Target, an AHH domain-containing protein from Pseudomonas: MNRNLGGIKYDNLQAHHIIPEEVWKENITFLGDIGIGGNMDHKENGVLMPDSPAKANQMRRQFYHCGSHAAYSKEVQEEIDAIASDYYDNDITKEQARQRISAIQSRNRALLKSPAIPGLSPVRLS

Starting nanobody, numbered sequentially along the chain: EVQLVESGGGLVQAGGFLRLSCELRGSIFSIFLMAWFRQAPGKEREFVAGMRLNTDYAEFVKGRFTISRDNAKSTVYLQMSSLKPEDTAIYFCARGYLGTPDLGPDDMKYWGRGTQVTVSS

Co-folded model of the target and the binder:
Amino acid sequence: MNRNLGGIKYDNLQAHHIIPEEVWKENITFLGDIGIGGNMDHKENGVLMPDSPAKANQMRRQFYHCGSHAAYSKEVQEEIDAIASDYYDNDITKEQARQRISAIQSRNRALLKSPAIPGLSPVRLS
Amino acid sequence: EVQLVESGGGLVQAGGFLRLSCELRGSIFSIFLMAWFRQAPGKEREFVAGMRLNTDYAEFVKGRFTISRDNAKSTVYLQMSSLKPEDTAIYFCARGYLGTPDLGPDDMKYWGRGTQVTVSS
């Protein structure tokens, strides 16, 4: 799949940054310091998302992305802030910081790809 | 400013019922894991039940406790039945980190103050 930045649709699906672009850019100095500043568009930071409840039902997905997701972004920002704090306090190494970033991406990908639960309506990522 | 407010604890006879409630304030509710833990005197805090999309239960409570949520009220419930004296503990509500796969205490970002459940014989 040939993916573009900024949530450009591909084949009626939205490619999503798991760490949102606004969060990545806010933290670009820290992510650069740990050697992953250029990785915003790598597949590890991407997931295809339904863009409506109807599409979520069609894809048998529990979550869809339509519009802003300030609560999601705030949570990601807070976790990255904690990792950066630990790194600059010399509590963790660059490799440990990268591993914690990767863990955020893995966890949130699994959440975002959650299969639909029978009887439960699709949930907008907020 | 995120707060978890538990209620519904109290004294109950063995075999009885209680319904605990936990309201999440200052945070969006519907995408997060909500969990109940308990801590008896002199023991470690232990997982009881959790819910994000699916439910999970500790083995010692399966068939007796039911977790549920009401997204409109930002509230998670623990319906407790067939209570035993060994269920006596402080019950804590917790909200997980976004997307957390695990149900340990270290996987919870916010904690309530707890509500006492006492089961007499």

All structures and binding effects described here come from computation, and none has been measured.

## Round 1: I28Y

What happens when I28Y puts an aromatic ring into the binder's CDR1?

Result: Predicted affinity falls, and the starting design remains the incumbent, the best so far. Binder I28 rests against target A71 and S126, whereas the tyrosine variant cannot be placed reliably. The ring may be too large for this spot.

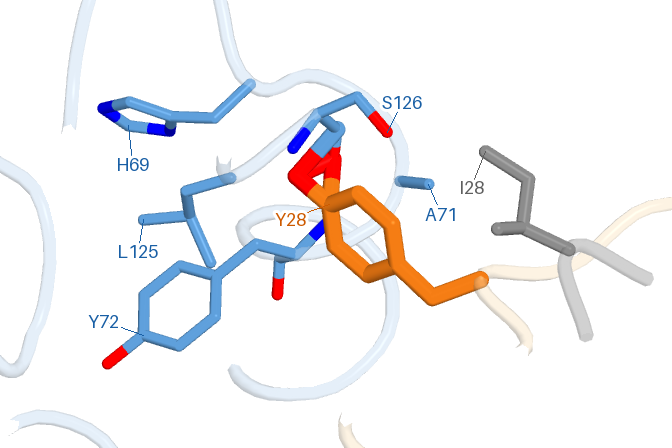
I28Y near target A71, Y72 and S126, with the old side chain gray, the new one orange and target residues blue. Dashes in these pictures mark polar contacts in a single prediction; the text counts only contacts that most of the models share.

## Round 2: L53G

How does the binder respond to L53G, which removes a CDR2 side chain?

Result: It ranks far worse, so L53 stays. The leucine lies against target Q62, F63 and I117, and with glycine the binding arrangement becomes uncertain. Lost nonpolar surface and a floppier loop are both plausible causes.

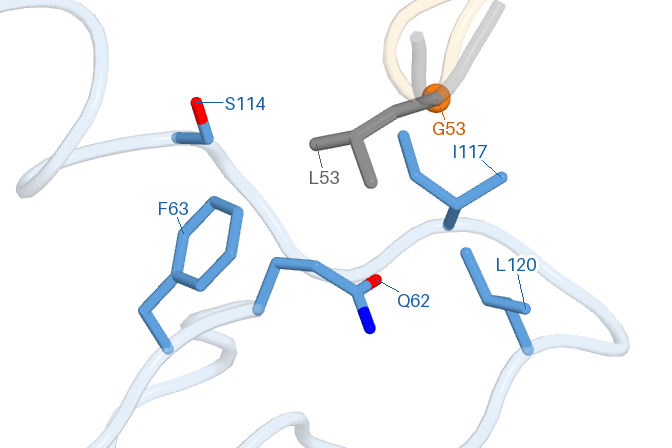
L53G with target Q62, F63 and I117.

## Round 3: S30I and I31S

What if S30I and I31S shift an isoleucine one place along CDR1?

Result: The pair is predicted to be severely damaging and is dropped. In the incumbent, binder S30 grazes target V123 and binder I31 leans on target F63. The variant has no dependable placement, and neither edit can be blamed alone.

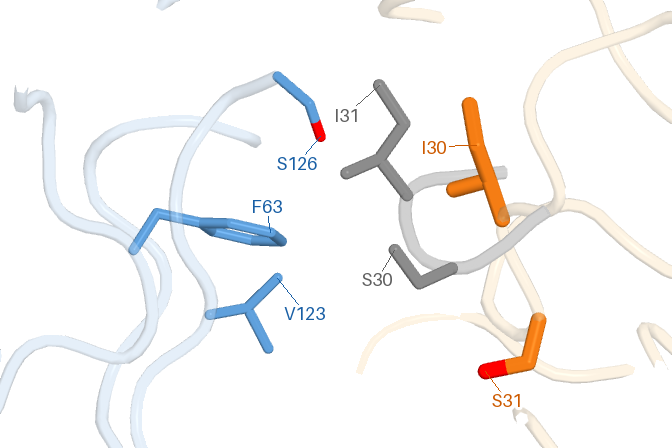
S30I and I31S, overlaid on the incumbent's pose, with target F63, V123 and S126.

## Round 4: S27A and S30I

How does S30I fare alongside another CDR1 edit, S27A?

Result: Predicted affinity again falls sharply, and the incumbent stands. Binder S27 has no lasting target contact and S30 only a marginal one, so lost contacts hardly explain why the variant finds no clear position. Replacing polar serines with nonpolar residues might alter the loop's shape.

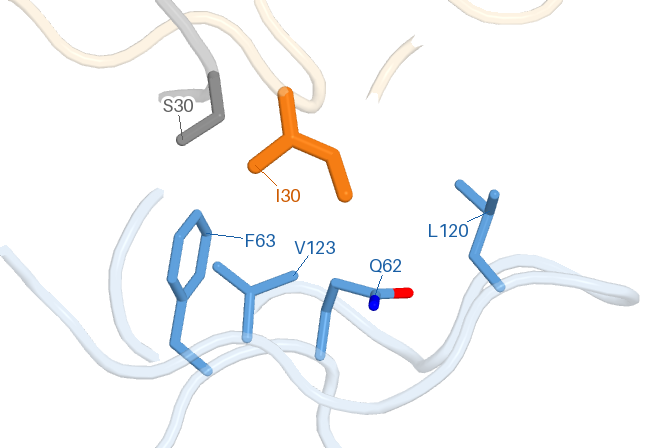
S30I with target Q62, F63, L120 and V123.

## Round 5: L98F

What does L98F, a larger hydrophobic side chain in CDR3, do?

Result: The variant underperforms in silico and is set aside. Binder L98 nestles among target Y72, E75, N108 and L111, all on helices. With phenylalanine the complex is poorly defined, suggesting that a flat, rigid ring fits there less well than branched leucine.

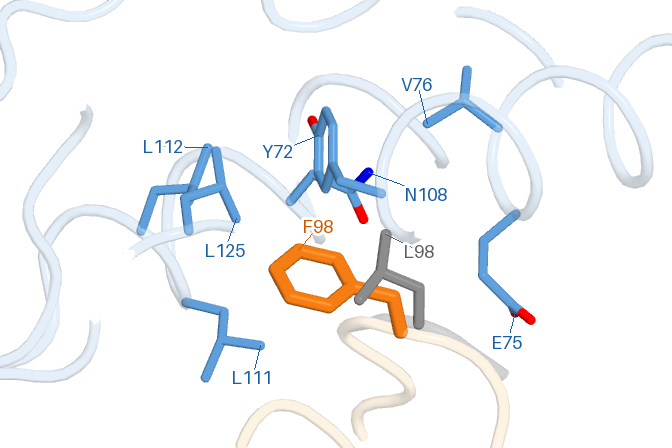
L98F among target Y72, E75, N108 and L111.

## Round 6: N54L and T100S

What comes of pairing N54L in CDR2 with T100S in CDR3?

Result: The pair is predicted to be tolerated, ranking about the same, and is not carried forward. Binder L54 settles against target I117, which the asparagine only brushes, while binder S100 skims target R107 just as the threonine does. The added hydrophobic contact brings no evident net gain.

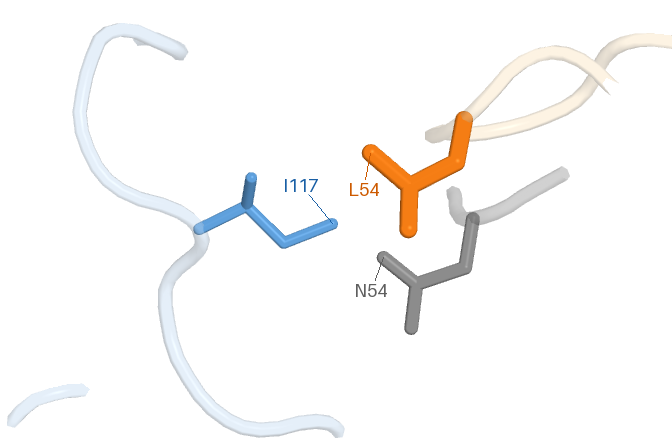
N54L beside target I117.

## Round 7: F32Y and Y97F

What if F32Y adds a hydroxyl in CDR1 while Y97F removes one in CDR3?

Result: The design ranks far worse, and neither edit is kept. In the incumbent, binder F32 meets target E75 and binder Y97 meets target E79. The variant's placement is too uncertain to show whether one ring or both are responsible.

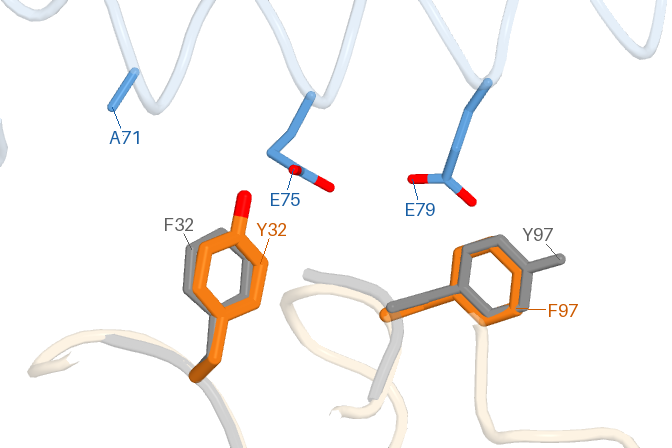
F32Y and Y97F, overlaid on the incumbent's pose, with target A71, E75 and E79.

## Round 8: F32T

How does F32T, trading that CDR1 ring for a small polar side chain, compare?

Result: Predicted affinity rises, and the variant becomes the incumbent. Binder T32 gives up the ring's contact with target E75 and forms no stable replacement. Nearby, however, binder I28 gains target Y72 and binder I31 gains target L111. Removing bulk may let CDR1 settle onto this nonpolar surface, so giving up a contact can be worthwhile.

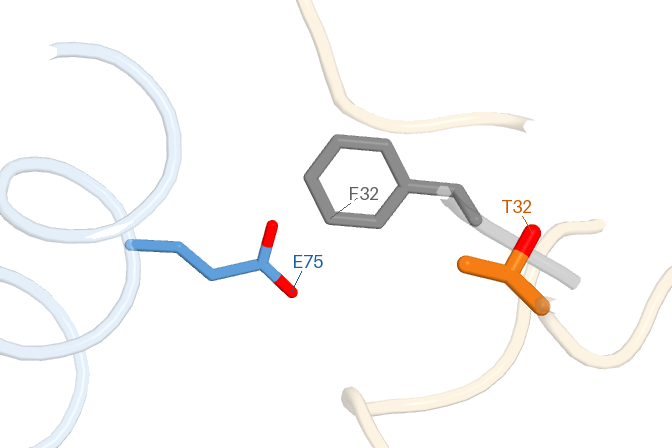
F32T beside target E75.

## Round 9: Y110F

What follows when Y110F removes the hydroxyl at the end of CDR3?

Result: The edit ranks worse and is discarded. Binder Y110 lightly touches target E75 and E78, whereas phenylalanine holds no persistent contact. Binder L98 gains a contact with target N108, but binder I28 loses target Y72. The hydroxyl may suit the acidic surroundings better than a bare ring does.

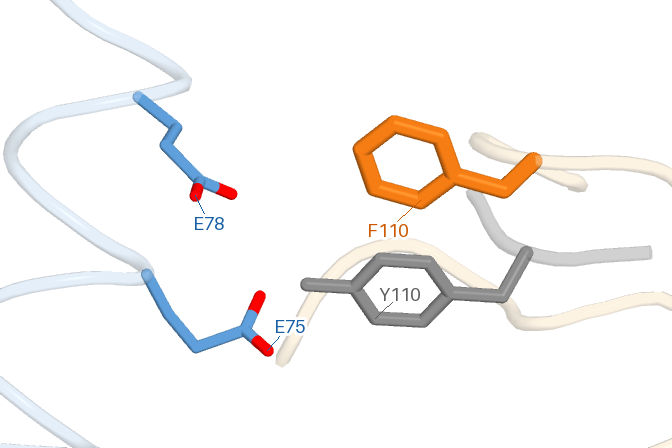
Y110F with target E75 and E78.

## Round 10: G99Y

What is the effect of G99Y, which gives a CDR3 glycine a large side chain?

Result: Predicted affinity falls steeply, so G99 stays. The glycine sits just within reach of target R107 and L111, and the tyrosine variant has no convincing binding mode. There may be no room for a ring, or the loop may need glycine's backbone freedom.

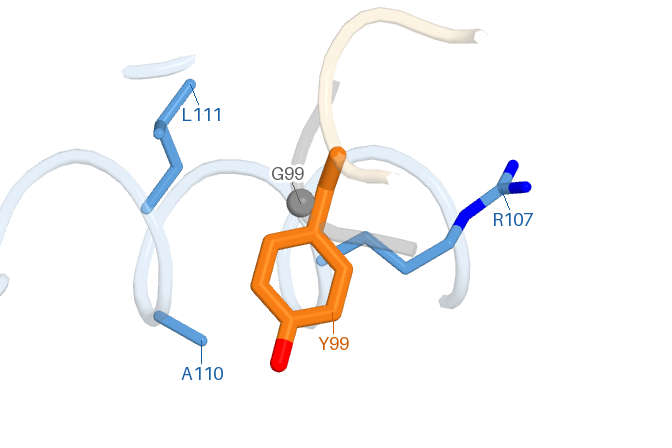
G99Y with target R107, A110 and L111.

## Round 11: Y97L

How does CDR3 take Y97L, from aromatic to aliphatic?

Result: It underperforms the incumbent in silico and is not retained. Binder Y97 lies against target E79, while leucine makes only glancing contact with target E79 and R107. Tyrosine's longer reach and polar tip probably suit this charged patch better.

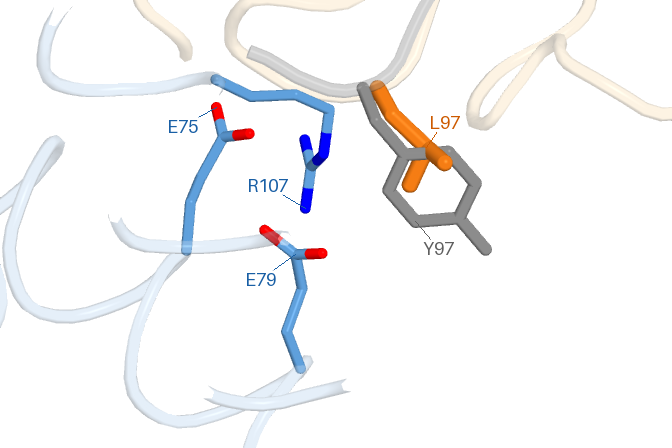
Y97L with target E75, E79 and R107.

## Round 12: I31S

What does I31S do in a CDR1 that now carries F32T?

Result: The variant ranks far better and takes over as incumbent. Before the edit, binder I31 touches target Q62, F63, L111 and I117; serine keeps only F63. Binder R52 gains a hydrogen bond to the backbone of target A110, while binder L53 loses target I117.

A smaller residue may let CDR1 and CDR2 seat differently. In round 3, the same edit came with S30I and with F32 still present, so its context appears to matter.

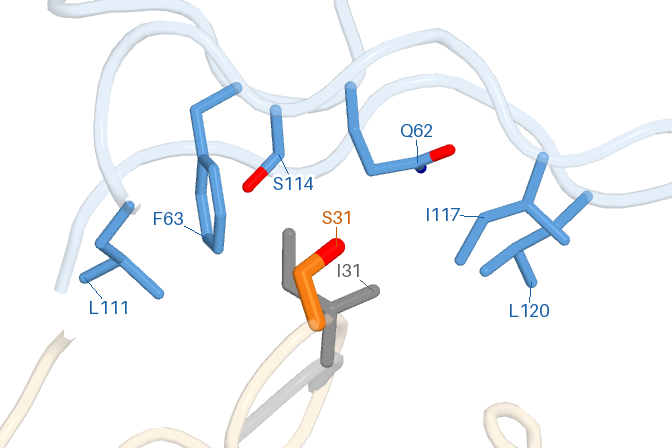
I31S with target Q62, F63, L111 and I117.

## Round 13: S27A and S30I

How do S27A and S30I fare on top of F32T and I31S?

Result: The pair outperforms the incumbent in silico, and both edits are carried forward. Binder S30 only skirts target F63, L111, L120 and V123, whereas I30 fits snugly against target Q62, F63, L120 and V123. Binder position 27 grazes target E75 either way, and binder R52 loses its bond to target A110.

Covering the hydrophobic loop patch is the likelier source of the gain, though no variant separates the edits. This pair ranked far worse in round 4, so the smaller residues at binder positions 31 and 32 may make room for it.

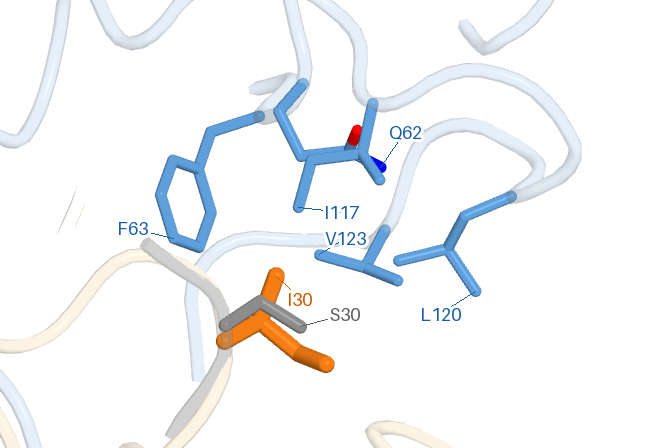
S30I among target Q62, F63, L120 and V123.

## Round 14: Y110L

What happens when Y110L places an aliphatic residue at the end of CDR3?

Result: The edit is predicted to be highly damaging and is rejected. Binder Y110 now rests against target E75, and the leucine variant cannot be positioned with any certainty. A shorter, wholly nonpolar side chain seems a poor partner for that glutamate.

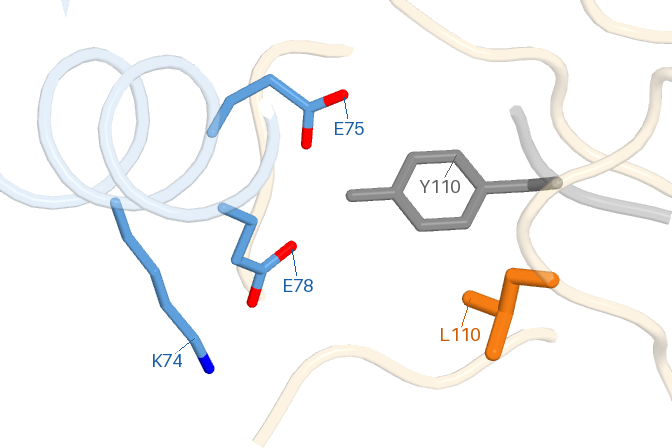
Y110L with target K74, E75 and E78.

## Round 15: Y110H

And what of Y110H, a smaller, polar ring at the same position?

Result: It ranks far worse, leaving the incumbent unchanged. Binder H110 scarcely reaches target E75, and binder K109 trades close packing with E75 for a salt bridge to it. Since phenylalanine, leucine and histidine all fall short, this position probably benefits from both tyrosine's size and its hydroxyl.

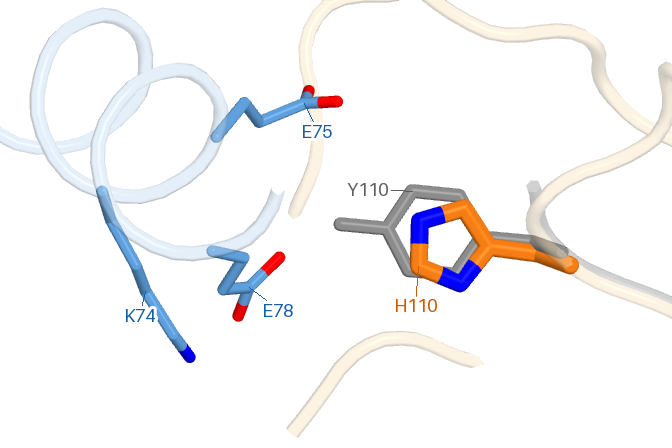
Y110H with target K74, E75 and E78.

## What this target wants

The best design is that of round 13. It carries S27A, S30I, I31S and F32T, ranks far better than the start and has a confidently predicted interface.

Its sequence: EVQLVESGGGLVQAGGFLRLSCELRGAIFISTLMAWFRQAPGKEREFVAGMRLNTDYAEFVKGRFTISRDNAKSTVYLQMSSLKPEDTAIYFCARGYLGTPDLGPDDMKYWGRGTQVTVSS

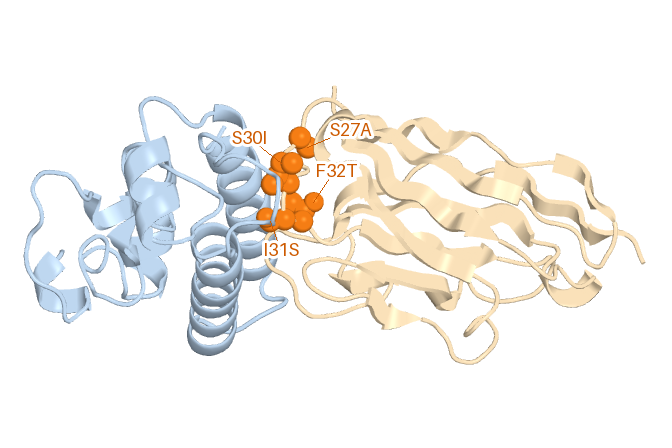
The whole complex, with the target pale blue, the binder pale orange and the side chains from S27A, S30I, I31S and F32T as orange spheres.

Around target F63, the predictions favor branched hydrophobic side chains followed by small polar ones. Binder I28 meets target F63 and Y72, and binder I30 covers target Q62, F63, L120 and V123, with serine and threonine at binder positions 31 and 32. Designs with I30 rank well only once those small neighbors are present, so a rejected edit can deserve another try after its loop changes.

Along the target's acidic helix, the modelled interface uses positive charges and tyrosines. Binder R95 and K109 form salt bridges with target E75 and E78 respectively, although neither binder residue was varied. Binder Y97 lies against target E79, and binder Y110 against target E75.

The predictions also favor keeping binder L98 against target Y72, E75 and L111, and binder L53, which ends up against target P115. Binder R52 adds a hydrogen bond to target S114, and framework N71 touches target L120. The computed rankings argue against aromatic rings at binder positions 28, 98 and 99, glycine at 53, bulk at 31 and 32, and replacing the tyrosines at 97 and 110.